# Side chain by side chain on a plant ClpS protein

The surface this binder covers is a helical patch, with nonpolar side chains lying among charged and polar ones. It belongs to an adaptor protein ClpS core domain-containing protein from flowering plants (Mesangiospermae), and the sequence here may be just one domain of it. The binder is a 69-residue minibinder.

Target sequence: MAMPIAGLGKGGGVLDKPVIEKTTPGRESEFDLRKSRKLSPPFRVMLHNDNYNKREYVVQVLMKVIPGMTLDNAVNIMQEAHYNGLSMVIVCGQSDAEEHCTQLRGNGLLSTIEPASGGC

Starting binder: NESGEPTTFDTAVEPAGVAILIDALDAPRAEKERALRRLERLLRRESDAKARRNLRMLIDYLRRVIRNQ

Structure prediction before any mutation:
């Protein structure tokens, strides 16, 4: 029983599995969810008019909670909610939208989220 | 950063300044001009660079509002 390892000095070469990637069952179907995560559908974070919070408080909360929020945008959002009853704050992935909505509600503002129609 | 864009925006910066601005938006021009002077006074007394930048934003915004009246 000579150790075939010696004869194998090239035997490993026979195992030249140039198809190593191909012989490995790529669980493509199981990883489809990862692609879906990359394409998370966008959601709109909405602000509703309310008559209980001071306008400066609304602006301050928007600027505190929403990343990248500028003064100009925060004032516009506050005024649009006042005039139209509803304003869009930001469009982002669903998880971020839910977190922002929770933070807005946690600060006493009236906020909802909805799917952005362009997120096929 | 170089554009003075807010980073995580520090809402603790000049809450009084934000209130002065927002209250002035519905006020007559003369009151807007007084609010502008109050903001400019706050800016001159402010030493923190972030707070000064935020005060300049409030001032610039109110100046645009007054100009468009």
């Amino acid at each position: 029983m000579a150790m075939p390892i010696a004869g194998l000095g090239k035997g490993g070469g026979v195992l030249d599995k140039p198809v190593i990637e191909k012989t490995t069952p790529g669980r493509e179907s199981e990883f489809d969810l990862r692609k879906s995560r990359k394409l998370s559908p966008p959601f709109r974070v909405m602000l509703h008019n309310d008559n209980y919070n001071k306008r400066e408080y609304v602006v301050q909360v928007l600027m505190k909670v929403i990343p990248g929020m500028t003064l100009d945008n925060a004032v516009n959002i506050m005024q649009e909610a006042h005039y139209n009853g509803l304003s869009m704050v930001i469009v982002c992935g669903q998880s971020d939208a839910e977190e922002h909505c929770t933070q807005l509600r946690g600060n006493g503002l009236l906020s909802t989220i909805e799917p952005a129609s362009g997120g096929c | 950063n170089e554009s003075g864009e807010p980073t995580t925006f520090d809402t603790a910066v000049e809450p009084a300044g934000v209130a002065i601005l927002i209250d002035a938006l519905d006020a007559p021009r003369a009151e807007k001009e007084r609010a502008l002077r109050r903001l400019e006074r706050l800016l001159r007394r402010e030493s923190d660079a972030k707070a000064r930048r935020n005060l300049r934003m409030l001032i610039d915004y109110l100046r645009r509002v007054i100009r468009n009246q």

All structures and binding effects here are computed predictions, not experimental findings. Each round makes one swap in the binder and compares the result with the best design so far.

Round 1. Q: Arg64, on the binder's third helix, forms a salt bridge with the target's Asp72. Does the Arg64Tyr variant hold on as well as before? A: No, it is predicted to hold on less well, and we keep the starting design. The variant has no reliable modelled placement on the target. Tyrosine is bulky but neutral, so the likely cost is the positive charge that paired with the aspartate.

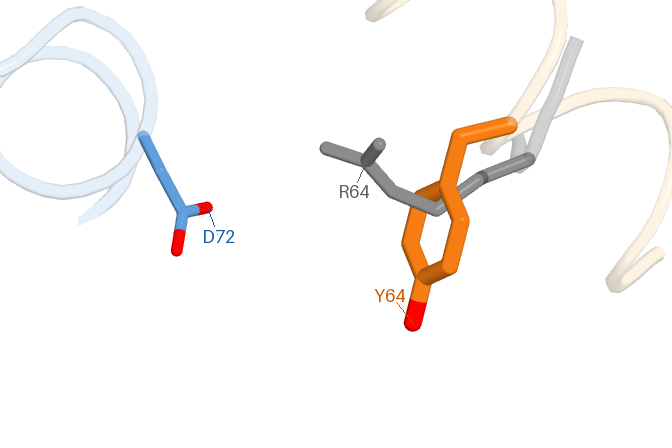
Arg64Tyr beside the target's Asp72, with the old side chain gray, the new one orange and target residues blue, as in all the close-ups. Each close-up shows one of several predicted models, with close polar atoms joined by dashes; some don't hold up in repeat predictions, and the text doesn't count them.

Round 2. Q: Ala19, on the binder's first helix, rests against the target's Glu56. Which binds more strongly, Ala19Tyr or the best design so far? A: The existing design is predicted to be stronger, so alanine stays. How the variant would dock is uncertain. A methyl group fits where two surfaces come close, and a large aromatic ring may simply have no room here.

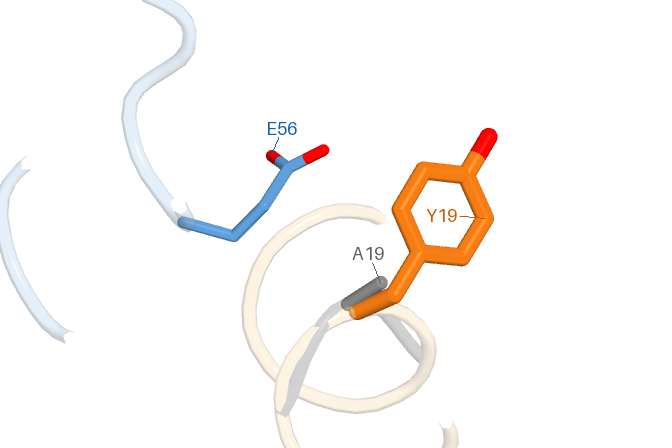
Ala19Tyr and the target's Glu56, with the variant laid onto the earlier design's pose.

Round 3. Q: Thr11, in the loop before the binder's first helix, makes no lasting contact with the target. Would you keep Thr11Ile or drop it? A: Either way, since predicted binding hardly shifts, and threonine stays by default. The isoleucine just grazes the target's Gln60. Extra nonpolar surface probably earns little unless it gets buried against something.

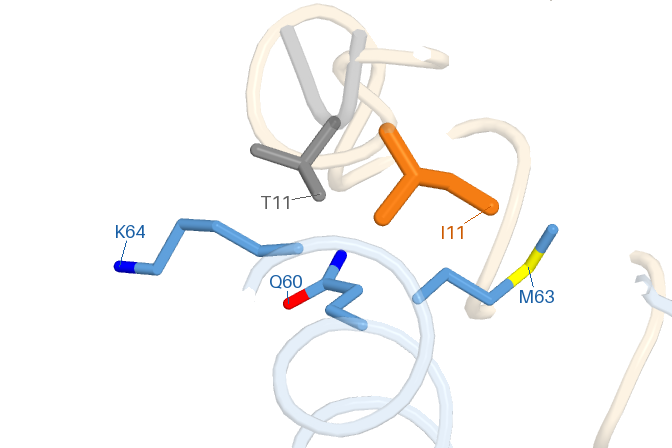
Thr11Ile with the target's Gln60, Met63 and Lys64.

Round 4. Q: Asp26, in the loop just after the binder's first helix, makes a salt bridge with the target's Arg55. Is Asp26Ser anything to worry about? A: Yes, binding is predicted to worsen, and the swap is left behind. No convincing bound arrangement emerges. Serine is short, neutral and polar, so it plausibly offers the arginine neither an opposite charge nor much surface to lean on.

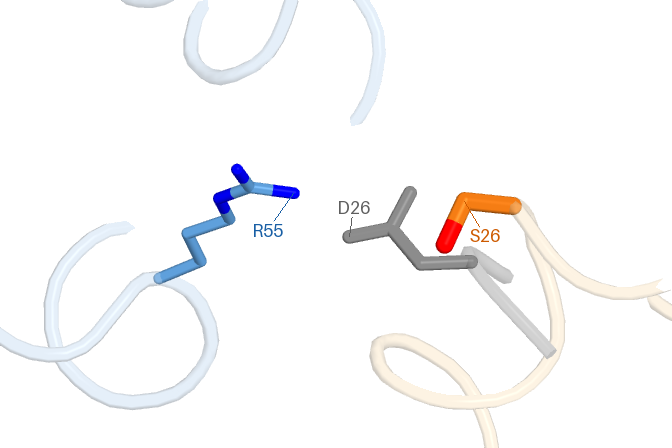
Asp26Ser next to the target's Arg55.

Round 5. Q: In which direction does Asp26Glu, a swap of the same binder aspartate that pairs with the target's Arg55, push binding? A: Upward, by prediction, and this variant becomes the best design so far. Glu26 keeps the salt bridge and adds a hydrogen bond to the target's Tyr83. Glutamate carries the same charge on a chain one carbon longer, and that reach probably lets it serve both partners.

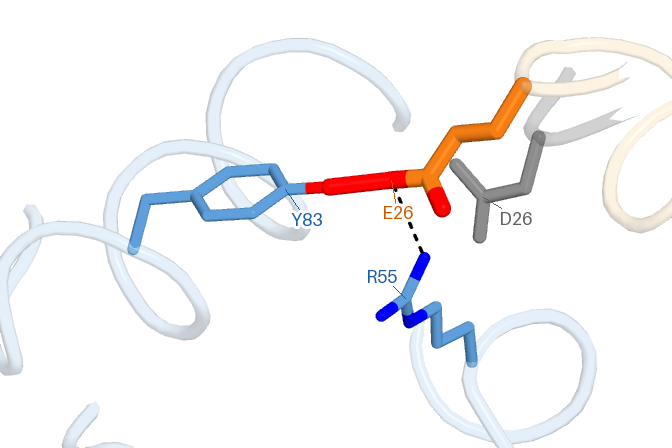
Asp26Glu with the target's Arg55 and Tyr83.

Round 6. Q: Thr7, in the binder's opening loop, only brushes the target's Met63. Does Thr7Ile hold on as well as the Glu26 design? A: No, its predicted grip is weaker, so threonine stays. The isoleucine finds no consistent partner on the target. Losing so faint a touch hardly explains the result, though trading a hydroxyl for more hydrocarbon might change how the loop lies.

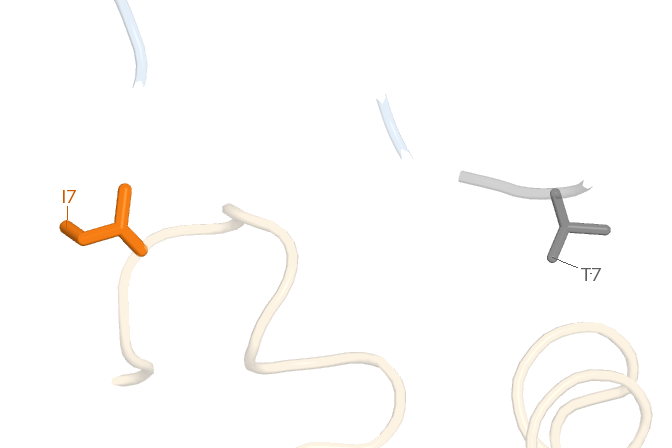
Thr7Ile, with the old binder laid onto the new pose and no target residue near enough to draw.

Round 7. Q: Ser3, near the binder's N-terminus, has no regular contact with the target. How does Ser3Asn rank against the best design so far? A: They look equivalent in predicted binding, and serine remains. The asparagine does not engage the target either. Exchanging one small polar side chain for another away from the interface presumably leaves the two proteins meeting as they did.

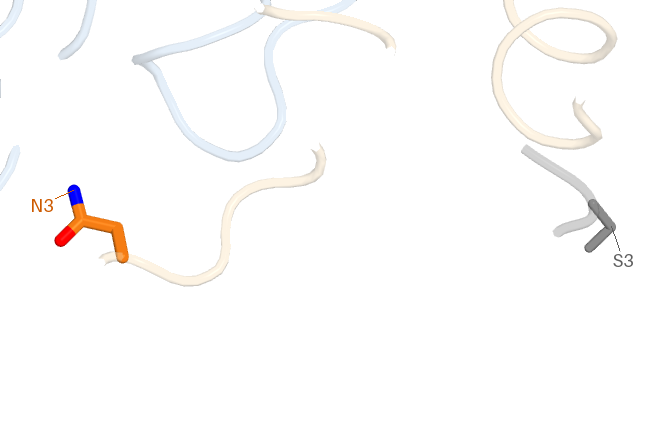
Ser3Asn, with the old binder laid onto the new pose and no target residue within drawing range.

Round 8. Q: Tyr61, on the binder's third helix, lies against the target's Leu71, Asp72 and Val75. Would you keep Tyr61Met or drop it? A: Drop it, because predicted binding suffers badly. The variant cannot be placed on the target with confidence. Methionine is nonpolar, but its thin, flexible chain is probably a poor substitute for a broad, rigid ring spread over this patch.

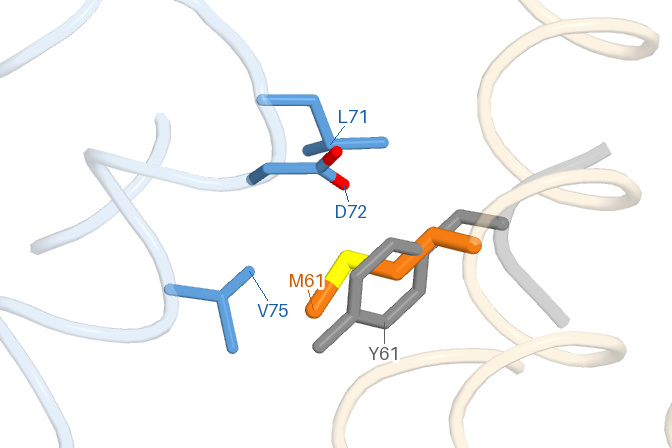
Tyr61Met with the target's Leu71, Asp72 and Val75.

Round 9. Q: Pro15, early in the binder's first helix, makes glancing contact with the target's Gln60. Should Pro15Asn worry us? A: No, it is predicted to enhance binding greatly, and we carry it forward alongside Glu26. Asn15 hydrogen bonds to Gln60, which proline's side chain cannot do. The binder's opening loop also settles onto the target: Pro6 meets Lys64, while Thr7 packs against Met63 and forms a backbone-to-backbone hydrogen bond with it. The gain may come from both the new amide and a backbone freed from proline's ring, and this swap cannot separate the two.

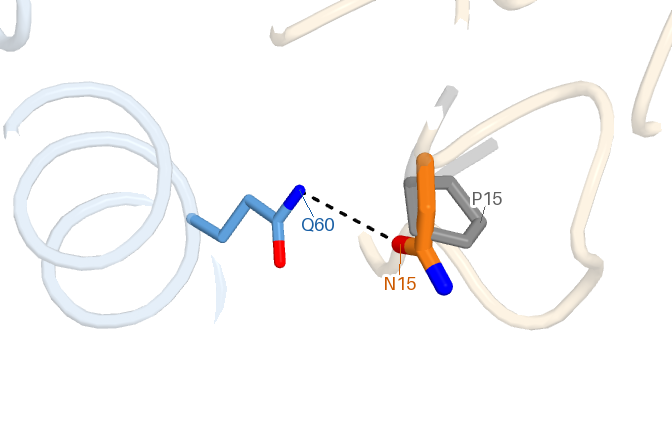
Pro15Asn beside the target's Gln60.

Round 10. Q: The binder's Glu26 has its salt bridge to the target's Arg55 and its hydrogen bond to Tyr83. Which way does Glu26Val move binding? A: Nowhere much, as predicted binding stays put, and glutamate is retained. Valine gives up both polar links and instead nestles against Arg55, whose long side chain is partly hydrocarbon. That packing may compensate in a way serine could not. Serine was tried before Asn15 arrived, however, so the improved interface may also be more forgiving.

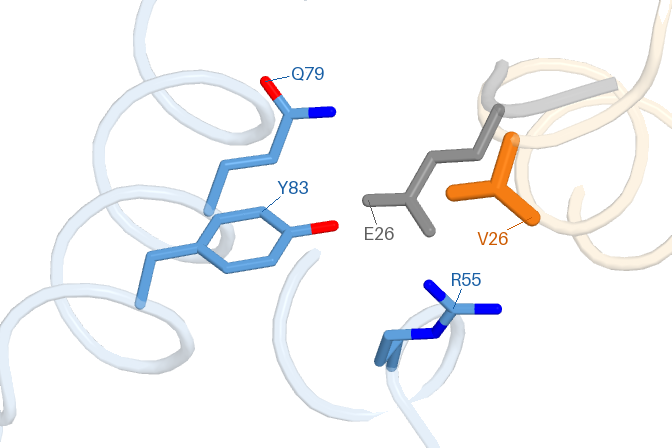
Glu26Val with the target's Arg55, Gln79 and Tyr83.

Round 11. Q: Leu25, at the end of the binder's first helix, sits against the target's Val75. Does the Leu25Asn variant keep as good a hold? A: No, it is predicted to hold on far less well, and leucine stays. Its position on the target becomes unclear. Asparagine is near leucine in size, but its amide needs hydrogen bond partners that a valine side chain cannot supply, so polarity is the likely problem.

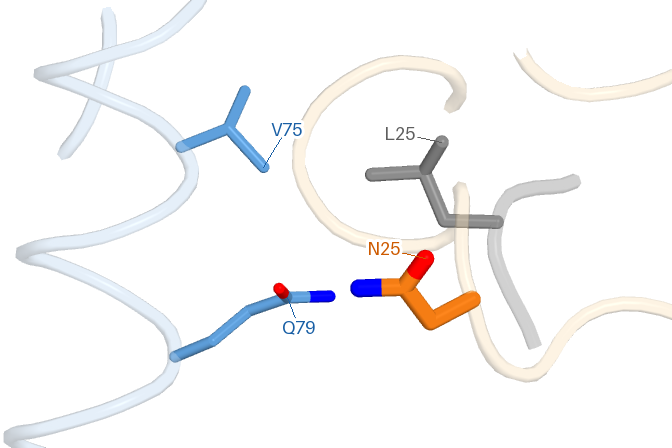
Leu25Asn with the target's Val75 and Gln79, the variant laid onto the earlier design's pose.

Round 12. Q: Leu58, on the binder's third helix, presses against the target's Leu71. Which binds more strongly, Leu58Phe or the best design so far? A: Neither, since the predictions are about level, and we stay with leucine. The phenylalanine only skims Leu71, and elsewhere the binder's Ile22 loses contact with the target's Met78. The larger nonpolar group seems to be accommodated without making a closer fit.

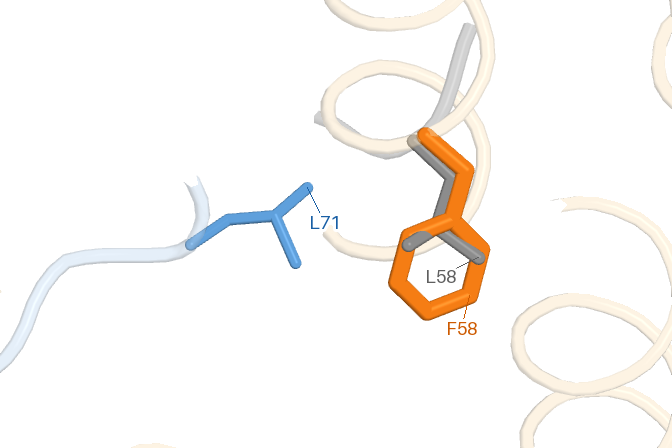
Leu58Phe next to the target's Leu71.

Round 13. Q: Back at the binder's Leu25, which rests on the target's Val75, would you keep Leu25Val or drop it? A: Either would do, as predicted binding is about the same, so leucine remains. Valine lightly touches Val75 and Gln79, and the binder's Glu26 picks up a hydrogen bond to that glutamine, perhaps offsetting the looser packing. Taken with the asparagine result, this suggests that being nonpolar matters more here than exact size.

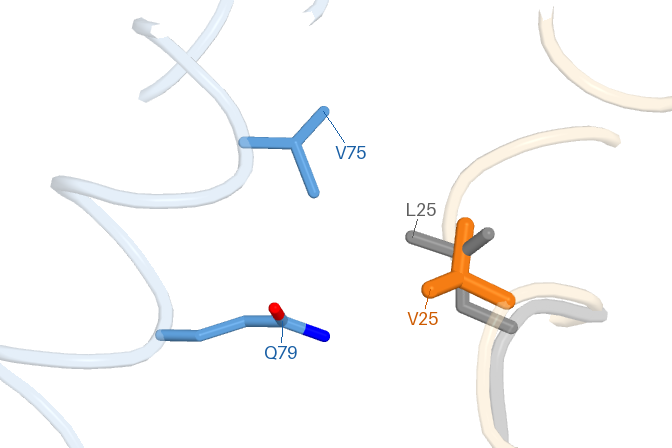
Leu25Val with the target's Val75 and Gln79.

Round 14. Q: Ile22, on the binder's first helix, contacts the target's Arg55, Glu56 and Met78. Is Ile22Val a cause for concern? A: No, it seems to leave predicted binding alone, and we continue with isoleucine. Valine, one carbon smaller, still meets Arg55 and Glu56 but no longer reaches Met78. As in round 12, that methionine contact appears to be dispensable.

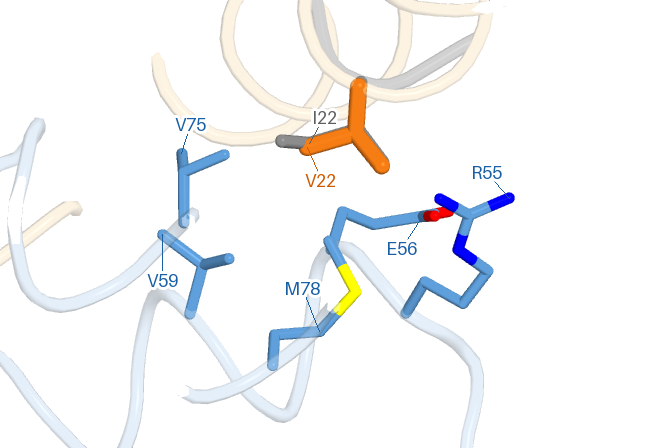
Ile22Val among the target's Arg55, Glu56, Val59, Val75 and Met78.

Round 15. Q: The binder's Tyr61 still covers the target's Leu71, Asp72 and Val75. In which direction does Tyr61Ile push binding? A: Sharply downward in the prediction, so tyrosine stays. The variant lacks a dependable docked position. A branched chain does no better at replacing tyrosine than flexible methionine did, which suggests that greasiness alone is not enough. The ring, its hydroxyl or both may be needed, since both swaps remove them together.

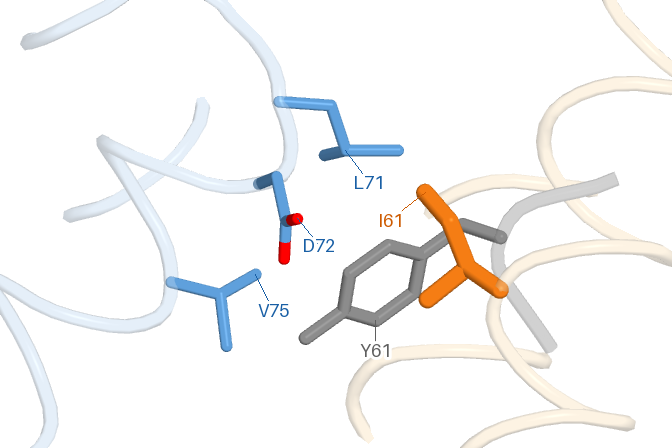
Tyr61Ile with the target's Leu71, Asp72 and Val75.

Round 16. Q: Pro6, in the binder's opening loop, leans on the target's Lys64. Does Pro6Glu hold on as well as before? A: Yes, about as well by prediction, and proline is left in place. Glutamate also lies against Lys64, but no salt bridge appears. Opposite charges on a probably water-exposed edge need not pair up just because they are neighbors.

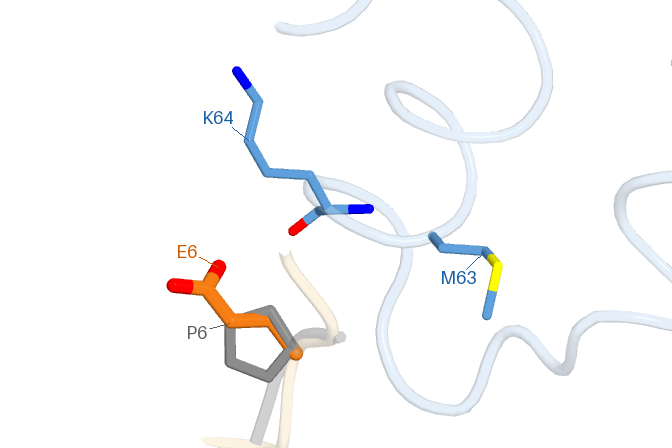
Pro6Glu with the target's Met63 and Lys64.

Round 17. Q: Met57, on the binder's third helix, fits against the target's Met63 and Leu71. How does Met57Ser rank against the best design so far? A: The existing design is predicted to bind much more strongly, and methionine stays. Serine loses Met63 and scarcely reaches Leu71. A long nonpolar side chain can span those residues, whereas a short polar one likely leaves a gap between the proteins.

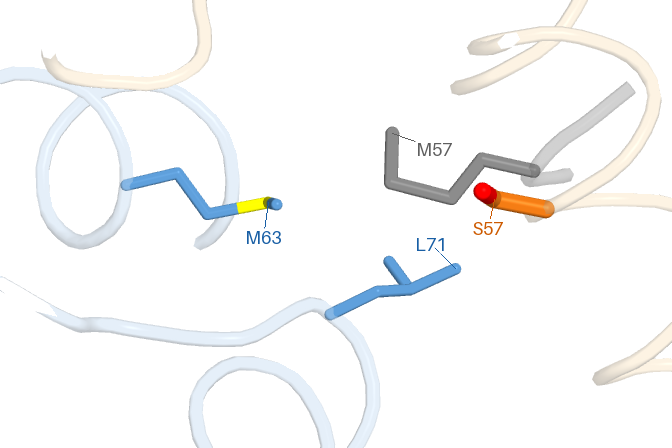
Met57Ser with the target's Met63 and Leu71.

Round 18. Q: Thr8, in the binder's opening loop, rests on the target's Lys64. Would you keep Thr8Tyr or drop it? A: Either way, because predicted binding barely moves, and threonine stays. Tyrosine lies against the same lysine without finding another partner. There appears to be room for a ring here, but little for it to gain.

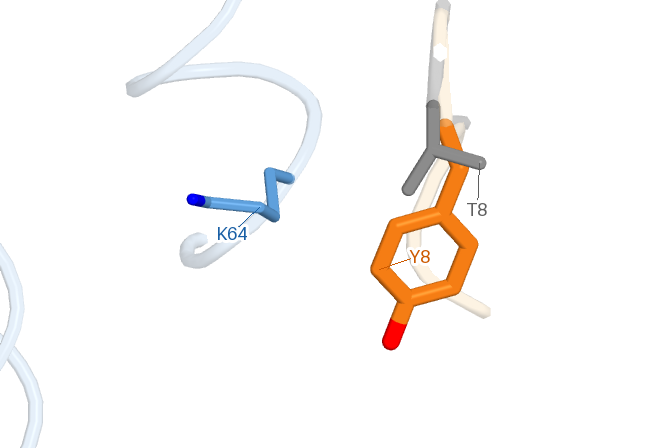
Thr8Tyr beside the target's Lys64.

The best design overall is the one from round 9, carrying Asp26Glu and Pro15Asn. It is predicted to bind far better than the starting binder, with a confidently modelled interface.

Final binder: NESGEPTTFDTAVENAGVAILIDALEAPRAEKERALRRLERLLRRESDAKARRNLRMLIDYLRRVIRNQ

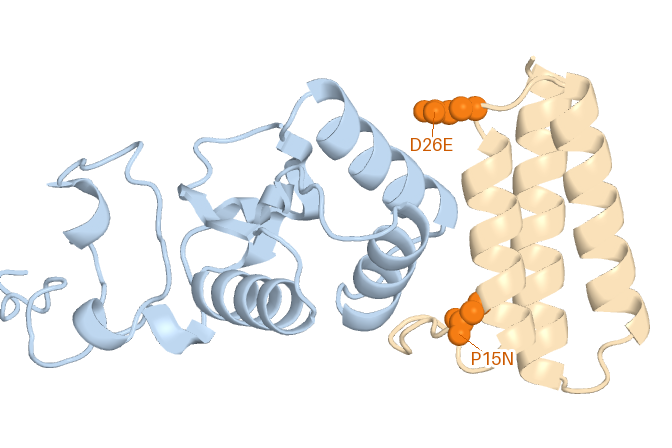
The whole final complex, with the target pale blue, the binder pale orange and the side chains that differ from the start as orange spheres.

So what does this target want from a binder? The predictions favor close cover of its nonpolar Met63, Leu71 and Val75. On the binder, that means tyrosine at 61, a long nonpolar side chain such as methionine at 57, and leucine or valine at 25. Binder positions 22 and 58 accept the nonpolar alternatives tried, valine and phenylalanine respectively.

Around that patch, the predictions favor well-placed polar partners: the binder's Asn15 for the target's Gln60, and its Arg64 for the target's Asp72. Binder position 26 does well with glutamate reaching the target's Arg55 and Tyr83, although valine against Arg55 does comparably once Asn15 is present. The binder's opening loop lies along the target's Met63 and Lys64, with threonine preferred to isoleucine at 7, while the swaps tried at 3, 6, 8 and 11 make little difference.

The changes they argue against are bulk at binder position 19, small polar side chains at 25, 26 or 57, an aliphatic replacement for Tyr61, loss of the charge at 64, and a return to proline at 15.